# Designing an antibody against a heavy metal transporter

The target is a heavy metal transporter from Microbacteriaceae: MASTCACCAPSQSAAVPPVSTKSDSATTAEFGVTGMTCSHCVGAVTEEIGGIEGVSDVRVELVVGGTSTVTVVSDRPISQGVVAAAVDEAGYVLAPTS

The starting antibody Fv, numbered sequentially along each chain, is: VH: QVQLVQSGAEVKKPGSSVKVSCKASGYIDDRLNIHWVRQAPGQGLEWMGWIIPKSGWAQYNEKFKGRVTITADKSTSTAYMELSSLRSEDTAVYYCARLKITGGYWGQGTTVTVSS VL: DIQMTQSPSSLSASVGDRVTITCKASQNIYNVLAWYQQKPGKAPKSLISSASTLQSGVPSRFSGSGSGTDFTLTISSLQPEDFATYFCQQNLVVPLTFGQGTKVEIK

Co-folded model of the target and the binder:
């Protein structure tokens, strides 16, 4: 007869993406940064990116002589342009995504 | 404001090398990076590469791979660009520049003429 | 690489004219675009950063606008000293790339 359940959570479909909400969730994004050679370079980049509104964590996987991976955890999407400005203030430049 | 002063004009034969200097003065910020850009006569601007003088790390445009070397001497606040195996098409004005997103500042340029 | 394409390649205008130069990026560069002025025999001079931010000492007749892929430099009332070639540049990612330039000539 009438269904009493208005919520149709997937019974267990791993292929169904979860419903996304803004509260209590964080987004992560990765950016390539060229020119970092040591731990104090990491500190400068972490400081500048950490100052962006909405950013809660910054992690750097340093690759000397190449492109280092910077992971940005935030409560909202952070555009590549905003990250580029922060990286530039630290004295570095973004690597291309492709 | 930082000033970038470059070495004087050079005339070179094909197959030789040239080394252009770029001295920074009035600068105290240790986040300085130096870019090299060239401009052939009547042509646009072409990015050659850059260096972070603090670490000595440099990156190059693939077009110049194997022919360009960018170095820095922190004790003299001077960056260098060396281009080897010169060809006539390397005739250009070579600039050093600080190319920040918030604003760029350029050296006066160094004319390099490659002729037989 | 991000290609930067300027239009027009050259133009002639009279003193007092409004001049508009466009720059198109081959992909989204957000607002990470600079404009430079270069006079014959001189190094480029920074005019506009971050698409629209006027640099210190640059006359207010210069302005920049746009974001994403389409950008415009405007000179609201052309002056004799504005004879120059104007370049756009993306500073989002390496390699840094420049537009081919727009030569502004006075009639």
């Amino acid at each position: 007869m009438a269904s009493t359940c208005a919520c149709c959570a997937p019974s267990q479909s791993a292929a169904v993406p979860p419903v996304s909400t803004k509260s209590d969730s964080a987004t992560t994004a990765e950016f390539g940064v060229t020119g970092m050679t040591c731990s104090h370079c990491v500190g400068a980049v972490t400081e500048e990116i950490g100052g962006i509104e909405g950013v809660s964590d910054v992690r750097v996987e340093l690759v000397v002589g190449g492109t280092s991976t910077v992971t940005v955890v935030s409560d909202r999407p952070i555009s590549q342009g905003v990250v580029a400005a922060a990286v530039d203030e630290a004295g570095y430049v973004l690597a291309p995504t492709s | 404001q930082v000033q970038l002063v470059q070495s004087g004009a050079e005339v070179k034969k094909p197959g030789s090398s040239v080394k252009v200097s770029c001295k920074a003065s009035g600068y105290i910020d240790d986040r300085l990076n130096i870019h090299w850009v060239r401009q052939a006569p009547g042509q646009g601007l072409e990015w050659m590469g850059w260096i972070i003088p603090k670490s000595g790390w440099a990156q190059y445009n693939e077009k110049f791979k194997g022919r360009v070397t960018i170095t820095a001497d922190k004790s003299t606040s001077t960056a260098y660009m060396e281009l080897s195996s010169l060809r006539s098409e390397d005739t250009a004005v070579y600039y050093c520049a600080r190319l920040k997103i918030t604003g760029g500042y350029w050296g006066q340029g160094t004319t390099v003429t490659v002729s037989s | 690489d991000i290609q930067m394409t300027q239009s027009p390649s050259s133009l002639s205008a009279s003193v007092g004219d409004r001049v508009t130069i466009t720059c198109k990026a081959s992909q989204n560069i957000y607002n990470v675009l600079a404009w430079y002025q270069q006079k014959p025999g001189k190094a480029p001079k920074s005019l506009i950063s971050s698409a629209s931010t006027l640099q210190s000492g640059v006359p207010s007749r210069f302005s920049g606008s746009g974001s994403g892929t389409d950008f415009t430099l405007t000179i609201s009332s052309l002056q004799p000293e504005d004879f120059a070639t104007y370049f756009c540049q993306q500073n989002l990612v390496v390699p840094l790339t420049f537009g081919q330039g727009t030569k502004v000539e006075i009639k």

Every structure and outcome here comes from computer prediction, and no binding was measured.

## Heavy isoleucine 101 to serine, light valine 94 to leucine

Heavy Ile101 packs against target Ala84 and Asp88, while light Val94 rests on target Val93. Both also form backbone hydrogen bonds with the target. What happens with serine and leucine in their places?

The design is expected to be a far weaker binder than the starting template, which stays. The model cannot place it reliably. Lost packing or a poorly fitting leucine could be responsible.

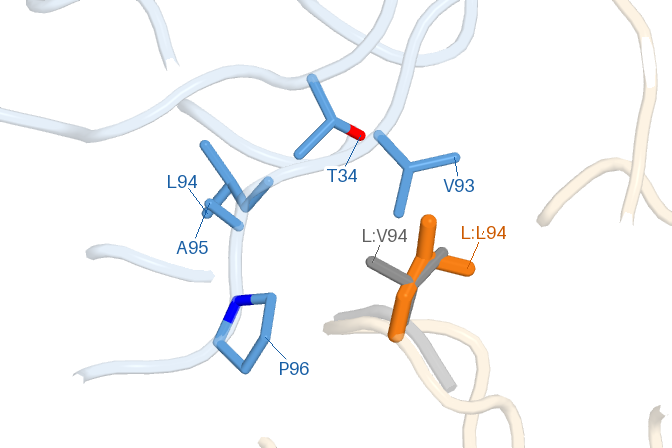
Light valine 94 to leucine near target Val93 and Leu94, with the old side chain gray, the new one orange and the target blue. Only one of the repeated predictions is pictured each time, with dashes for its possible hydrogen bonds; the text goes by what most predictions agree on, which may be fewer bonds.

## Light leucine 92 to alanine

Light Leu92 leans on target Gln80. Will alanine do the same job?

A weaker binder is expected. Alanine only grazes target Ala84, Val93 and Leu94, and is probably too short to reach Gln80.

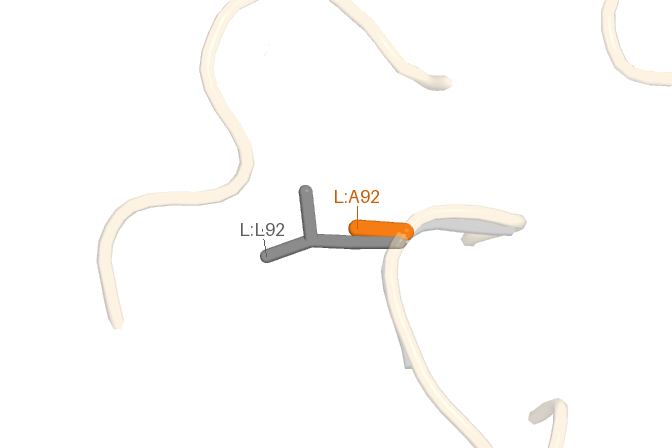
Light leucine 92 to alanine, with the old binder overlaid on the new pose.

## Heavy asparagine 33 to tyrosine

Heavy Asn33 hydrogen-bonds to the backbone of target Gly91. How does tyrosine compare?

Predicted binding is about the same, and the template keeps asparagine. Tyrosine packs on Gly91 and hydrogen-bonds to target Asp88, apparently an even trade.

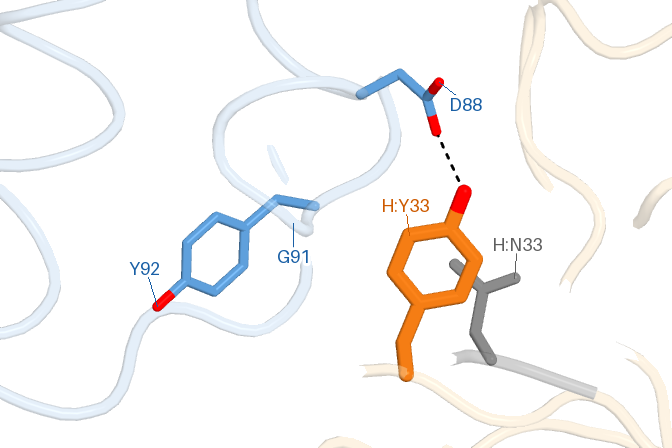
Heavy asparagine 33 to tyrosine beside target Asp88, Gly91 and Tyr92.

## Heavy proline 53 to isoleucine, light leucine 96 to methionine

Heavy Pro53 has no lasting target contact, and light Leu96 just brushes target Val93. What do isoleucine and methionine bring?

This design is expected to be a stronger binder and becomes the template. Flexible Met96 settles against Val93, while Ile53 still makes no steady contact. Closer packing may help, as may a change in the heavy loop's shape.

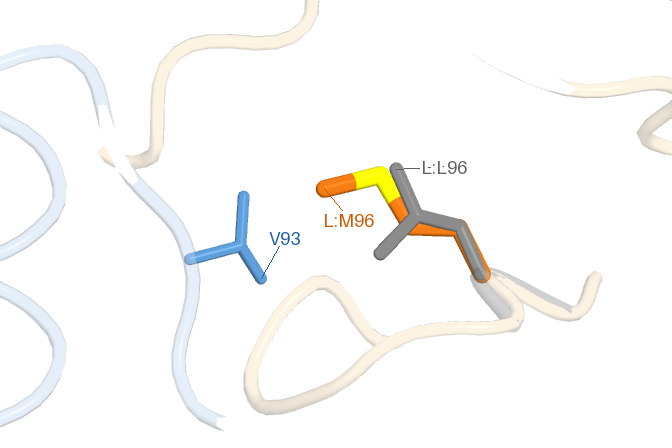
Light leucine 96 to methionine near target Val93, with the old binder overlaid on the new pose.

## Light leucine 92 to isoleucine

Can isoleucine stand in for light Leu92 against target Gln80?

Binding is expected to be essentially unchanged, so leucine stays. Isoleucine also packs on Gln80, suggesting that nonpolar bulk matters here more than branching.

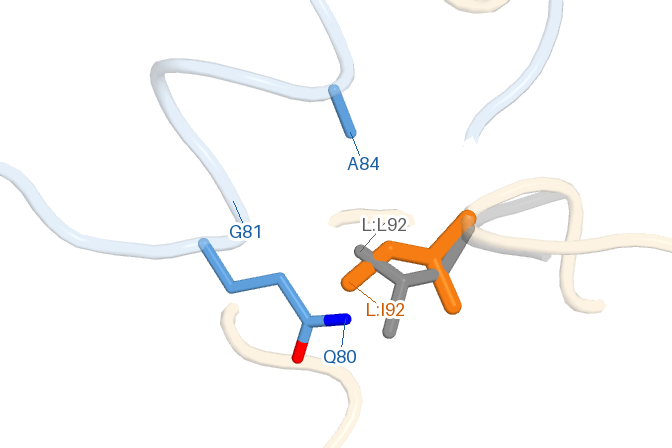
Light leucine 92 to isoleucine near target Gln80, Gly81 and Ala84.

## Light tyrosine 30 and leucine 92 to asparagine

Light Tyr30 covers target Ser79, Gln80 and Gly81, and light Leu92 also touches Gln80. How does this patch take to two asparagines?

The prediction is a much weaker binder, with no dependable pose. Small polar side chains probably cannot replace the broad packing of ring and leucine, though their separate effects are unknown.

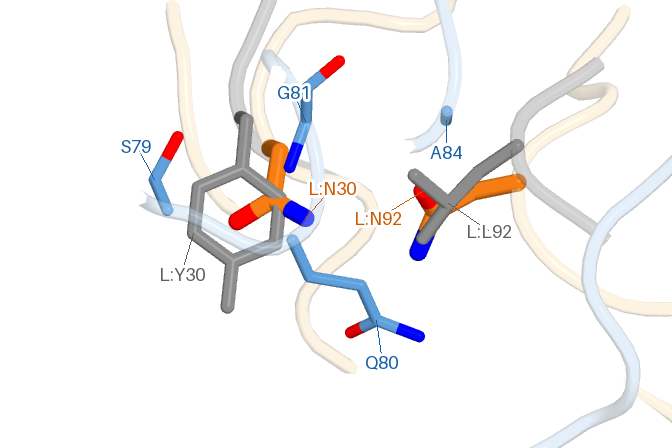
Light tyrosine 30 and leucine 92 to asparagine, overlaid on the earlier pose near target Ser79, Gln80 and Gly81.

## Heavy isoleucine 52 to tryptophan, light valine 93 to isoleucine

Heavy Ile52 touches target Gly35 and Tyr92, and light Val93 lies along target Leu94, Ala95 and Pro96. What if both grow?

The design is expected to be a weaker binder. Light Ile93 keeps its partners, but heavy Trp52 loses Gly35. Elsewhere, heavy Arg31 loses a salt bridge to target Glu47, although heavy Gln59 gains target Thr34 and light Val94 gains target Ala95. The bulky ring may be nudging the interface.

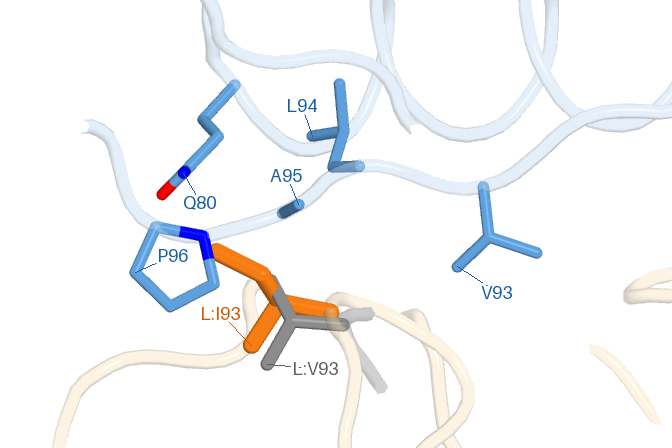
Light valine 93 to isoleucine beside target Leu94, Ala95 and Pro96.

## Heavy isoleucine 101 to glutamine

Heavy Ile101 sits against Ala84 and Asp88 on a target helix. Does glutamine suit that spot?

A far weaker binder is expected, and no convincing pose emerges. This lone mutation suggests that the alanine-rich helix face needs a hydrophobic partner, which would fit the serine design too.

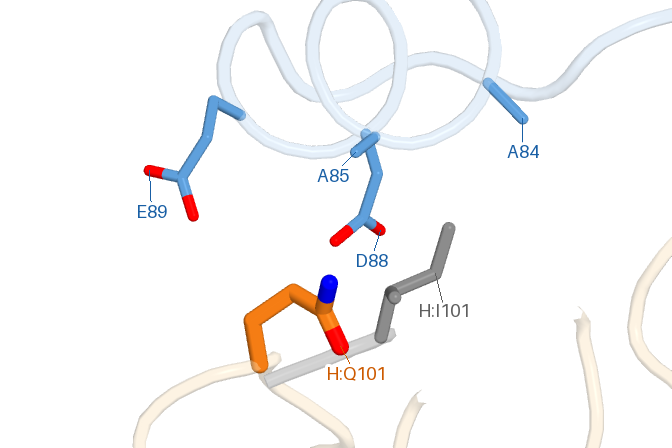
Heavy isoleucine 101 to glutamine, overlaid on the earlier pose near target Ala84, Ala85 and Asp88.

## Heavy isoleucine 52 to tyrosine, heavy lysine 54 to phenylalanine

Heavy Ile52 meets target Gly35 and Tyr92, and heavy Lys54 touches target Cys7. How do two aromatic rings fare here?

They are expected to make a much weaker binder. The pose shifts, with Phe54 moving to target Ala2 and Tyr52 keeping only Tyr92. Both rings tried at 52 lose Gly35, hinting at a tight space, but each came with another mutation.

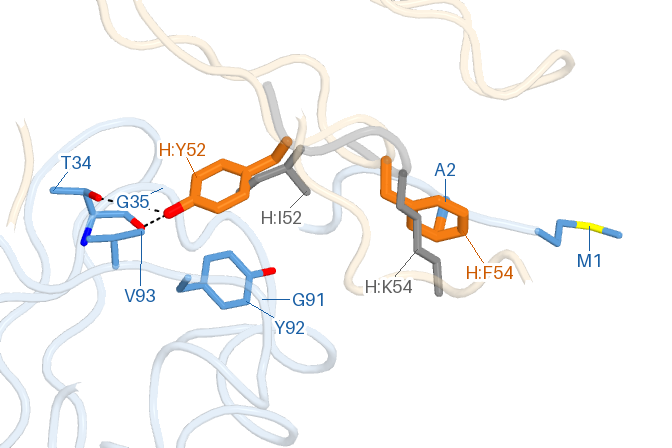
Heavy isoleucine 52 to tyrosine and lysine 54 to phenylalanine, with target Ala2, Gly35 and Tyr92.

## Heavy tryptophan 57 to tyrosine, light valine 94 to isoleucine

Heavy Trp57 spans target Thr34, Gly35 and Thr37, while light Val94 packs on target Val93. What comes of shrinking one and enlarging the other?

The pair is expected to give a weaker binder. Light Ile94 holds Val93 and makes a backbone hydrogen bond to target Leu94. Heavy Tyr57 trades Thr34 for target Gly65, so the smaller ring is the likelier cost.

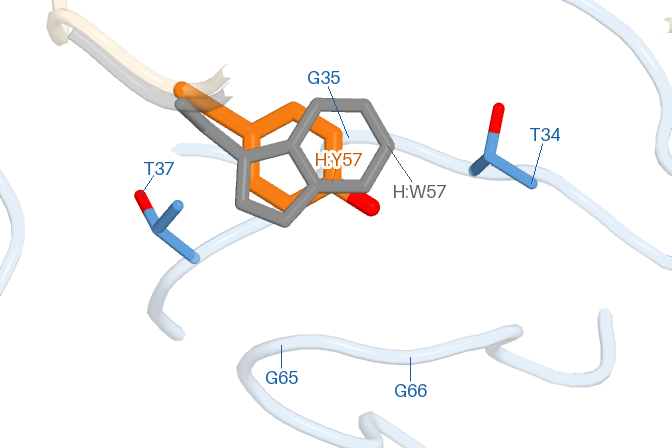
Heavy tryptophan 57 to tyrosine near target Thr34, Gly35, Thr37 and Gly65.

## Light asparagine 91 to histidine

Light Asn91 has no consistent contact with the target. Does histidine make a difference?

It is expected to give a stronger binder, and this design becomes the template. His91 just reaches target Asp88. A polar ring could suit that acidic neighbour, but so faint a contact does not fully explain the gain.

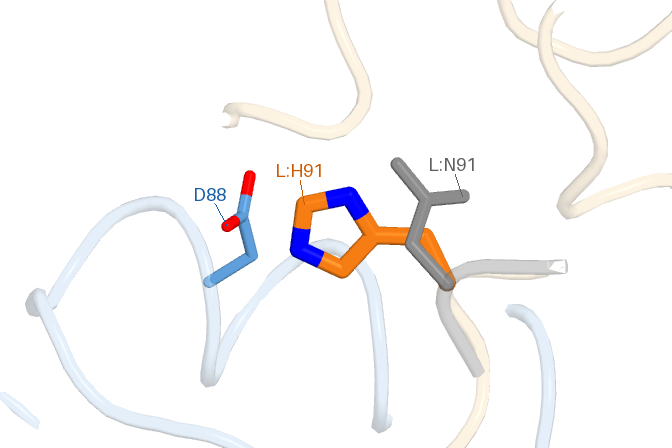
Light asparagine 91 to histidine near target Asp88.

## Heavy arginine 31 to lysine, light leucine 92 to glutamine

Heavy Arg31 forms salt bridges with target Glu47 and Glu48, hydrogen-bonds to the Glu89 backbone and packs on Ala90. Light Leu92 touches target Gln80. Can lysine and glutamine take over?

The design is expected to be a far weaker binder. Light Gln92 keeps its packing and adds a hydrogen bond to the Gln80 backbone, but heavy Lys31 retains only Ala90. Lysine's single amino group probably cannot engage several partners as arginine's guanidinium does.

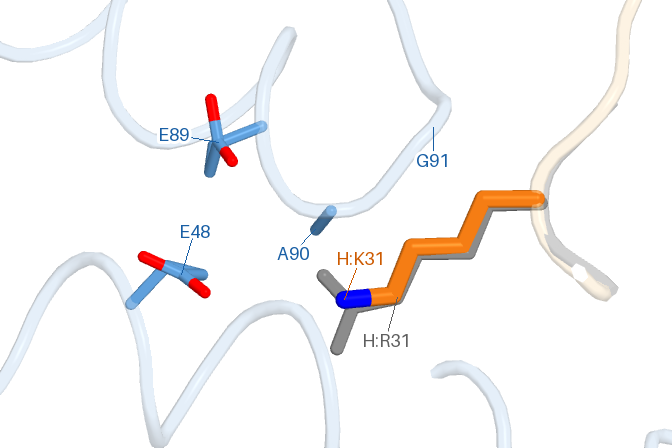
Heavy arginine 31 to lysine near target Glu48, Glu89 and Ala90, with the old binder overlaid on the new pose.

## Heavy arginine 31 to leucine, light methionine 96 to phenylalanine

Heavy Arg31 pairs with target Glu47 and Glu48, and light Met96 now only skims target Val93. What do leucine and phenylalanine offer?

The model expects a weaker binder. Heavy Leu31 forms no salt bridges, and heavy Ile101 slips off target Ala85. Light Phe96 packs on Val93, and heavy Trp57 and Gln59 gain target Gly65 and Thr34 respectively, perhaps partly offsetting the lost charge.

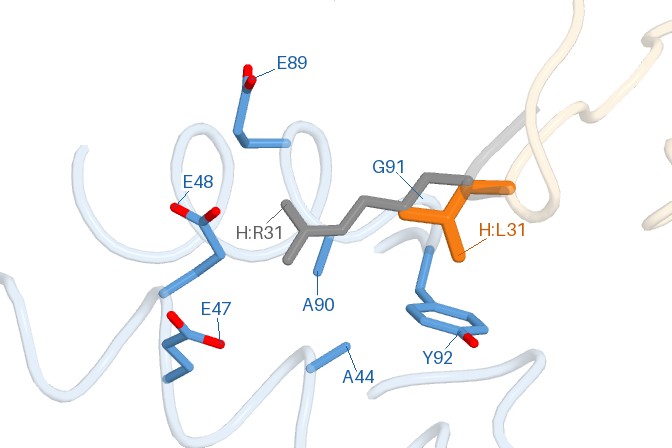
Heavy arginine 31 to leucine near target Glu47, Glu48, Glu89 and Ala90.

## Heavy leucine 99 to tryptophan, light valine 94 to aspartate

Heavy Leu99 grazes target Asp88, and light Val94 sits against target Val93 and Leu94. How are tryptophan and aspartate received?

A much weaker binder is expected, and its position is uncertain. Burying a charge against hydrophobic residues is usually costly, though the tryptophan may also crowd the interface.

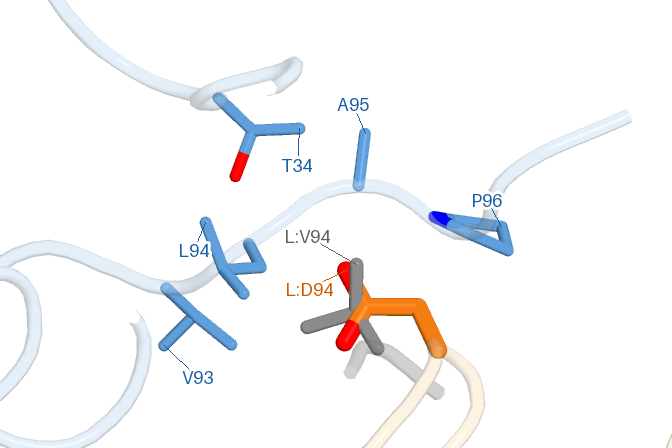
Light valine 94 to aspartate, overlaid on the earlier pose near target Val93 and Leu94.

## Heavy isoleucine 101 to arginine, light tyrosine 30 to leucine

Heavy Ile101 contacts target Ala84, Ala85 and Asp88, and light Tyr30 covers target Ser79 to Gly81. What follows from arginine and leucine?

This design is expected to be a far weaker binder, without a trustworthy pose. Despite the nearby Asp88, arginine probably suits the alanines no better than glutamine does. Losing the tyrosine ring may add to the cost.

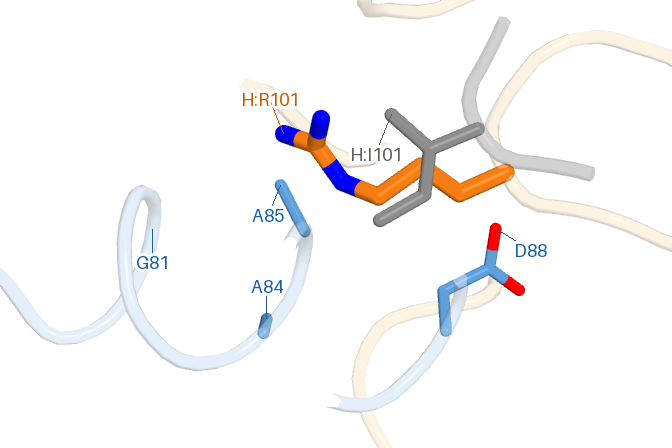
Heavy isoleucine 101 to arginine near target Ala84, Ala85 and Asp88.

## Light valine 94 to isoleucine, light methionine 96 to leucine

Light Val94 packs on target Val93 and bonds backbone to backbone with target Leu94, while light Met96 brushes Val93. How do isoleucine and leucine work together?

The design is expected to be a stronger binder and becomes the template. Its contacts are unchanged and leave the gain unexplained, although isoleucine may fill the space more snugly. The result makes Tyr57 the more plausible culprit in the earlier Ile94 design.

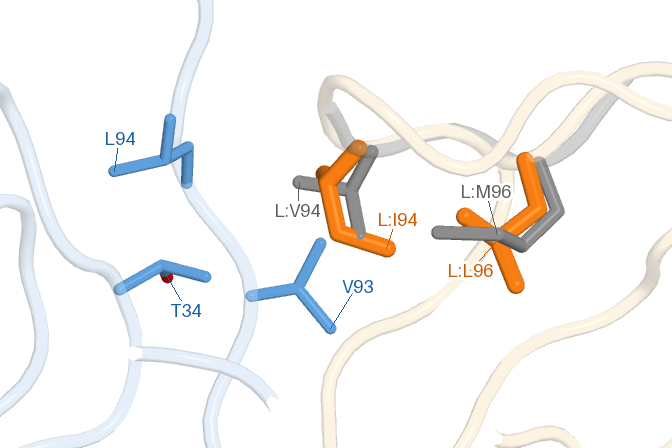
Light valine 94 to isoleucine and methionine 96 to leucine near target Val93 and Leu94, with the old binder overlaid on the new pose.

## What the target wants

The best design carries heavy Ile53, light His91 and light Ile94, with light 96 back to leucine: VH: QVQLVQSGAEVKKPGSSVKVSCKASGYIDDRLNIHWVRQAPGQGLEWMGWIIIKSGWAQYNEKFKGRVTITADKSTSTAYMELSSLRSEDTAVYYCARLKITGGYWGQGTTVTVSS VL: DIQMTQSPSSLSASVGDRVTITCKASQNIYNVLAWYQQKPGKAPKSLISSASTLQSGVPSRFSGSGSGTDFTLTISSLQPEDFATYFCQQHLVIPLTFGQGTKVEIK

It is expected to be a far stronger binder than the start, and its interface is confidently predicted.

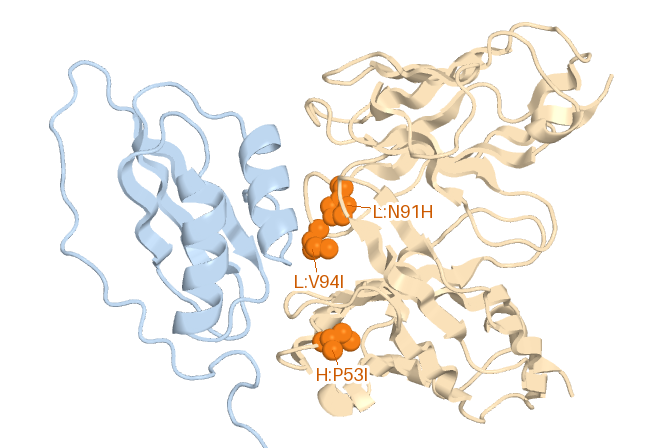
The final complex, with the target pale blue, the binder pale orange and side chains that differ from the start as orange spheres.

The predictions favor arginine at heavy 31 facing target Glu47 and Glu48, and hydrophobic isoleucine at heavy 101 against target Ala84 and Ala85. Light 92 prefers leucine or isoleucine beside target Gln80, light 91 benefits from histidine, and heavy 33 accepts asparagine or tyrosine.

Evidence from paired mutations is less certain, but favors compact isoleucine at heavy 52, broad rings at heavy 57 and light 30, and isoleucine at light 94 against target Val93. Heavy Trp50 and Lys100, which meet target Tyr92 and Glu89 respectively, remain untested.

The predictions argue against polar residues at heavy 101, a short side chain at light 92 and, more tentatively, replacing heavy Arg31, rings at heavy 52 or charge at light 94.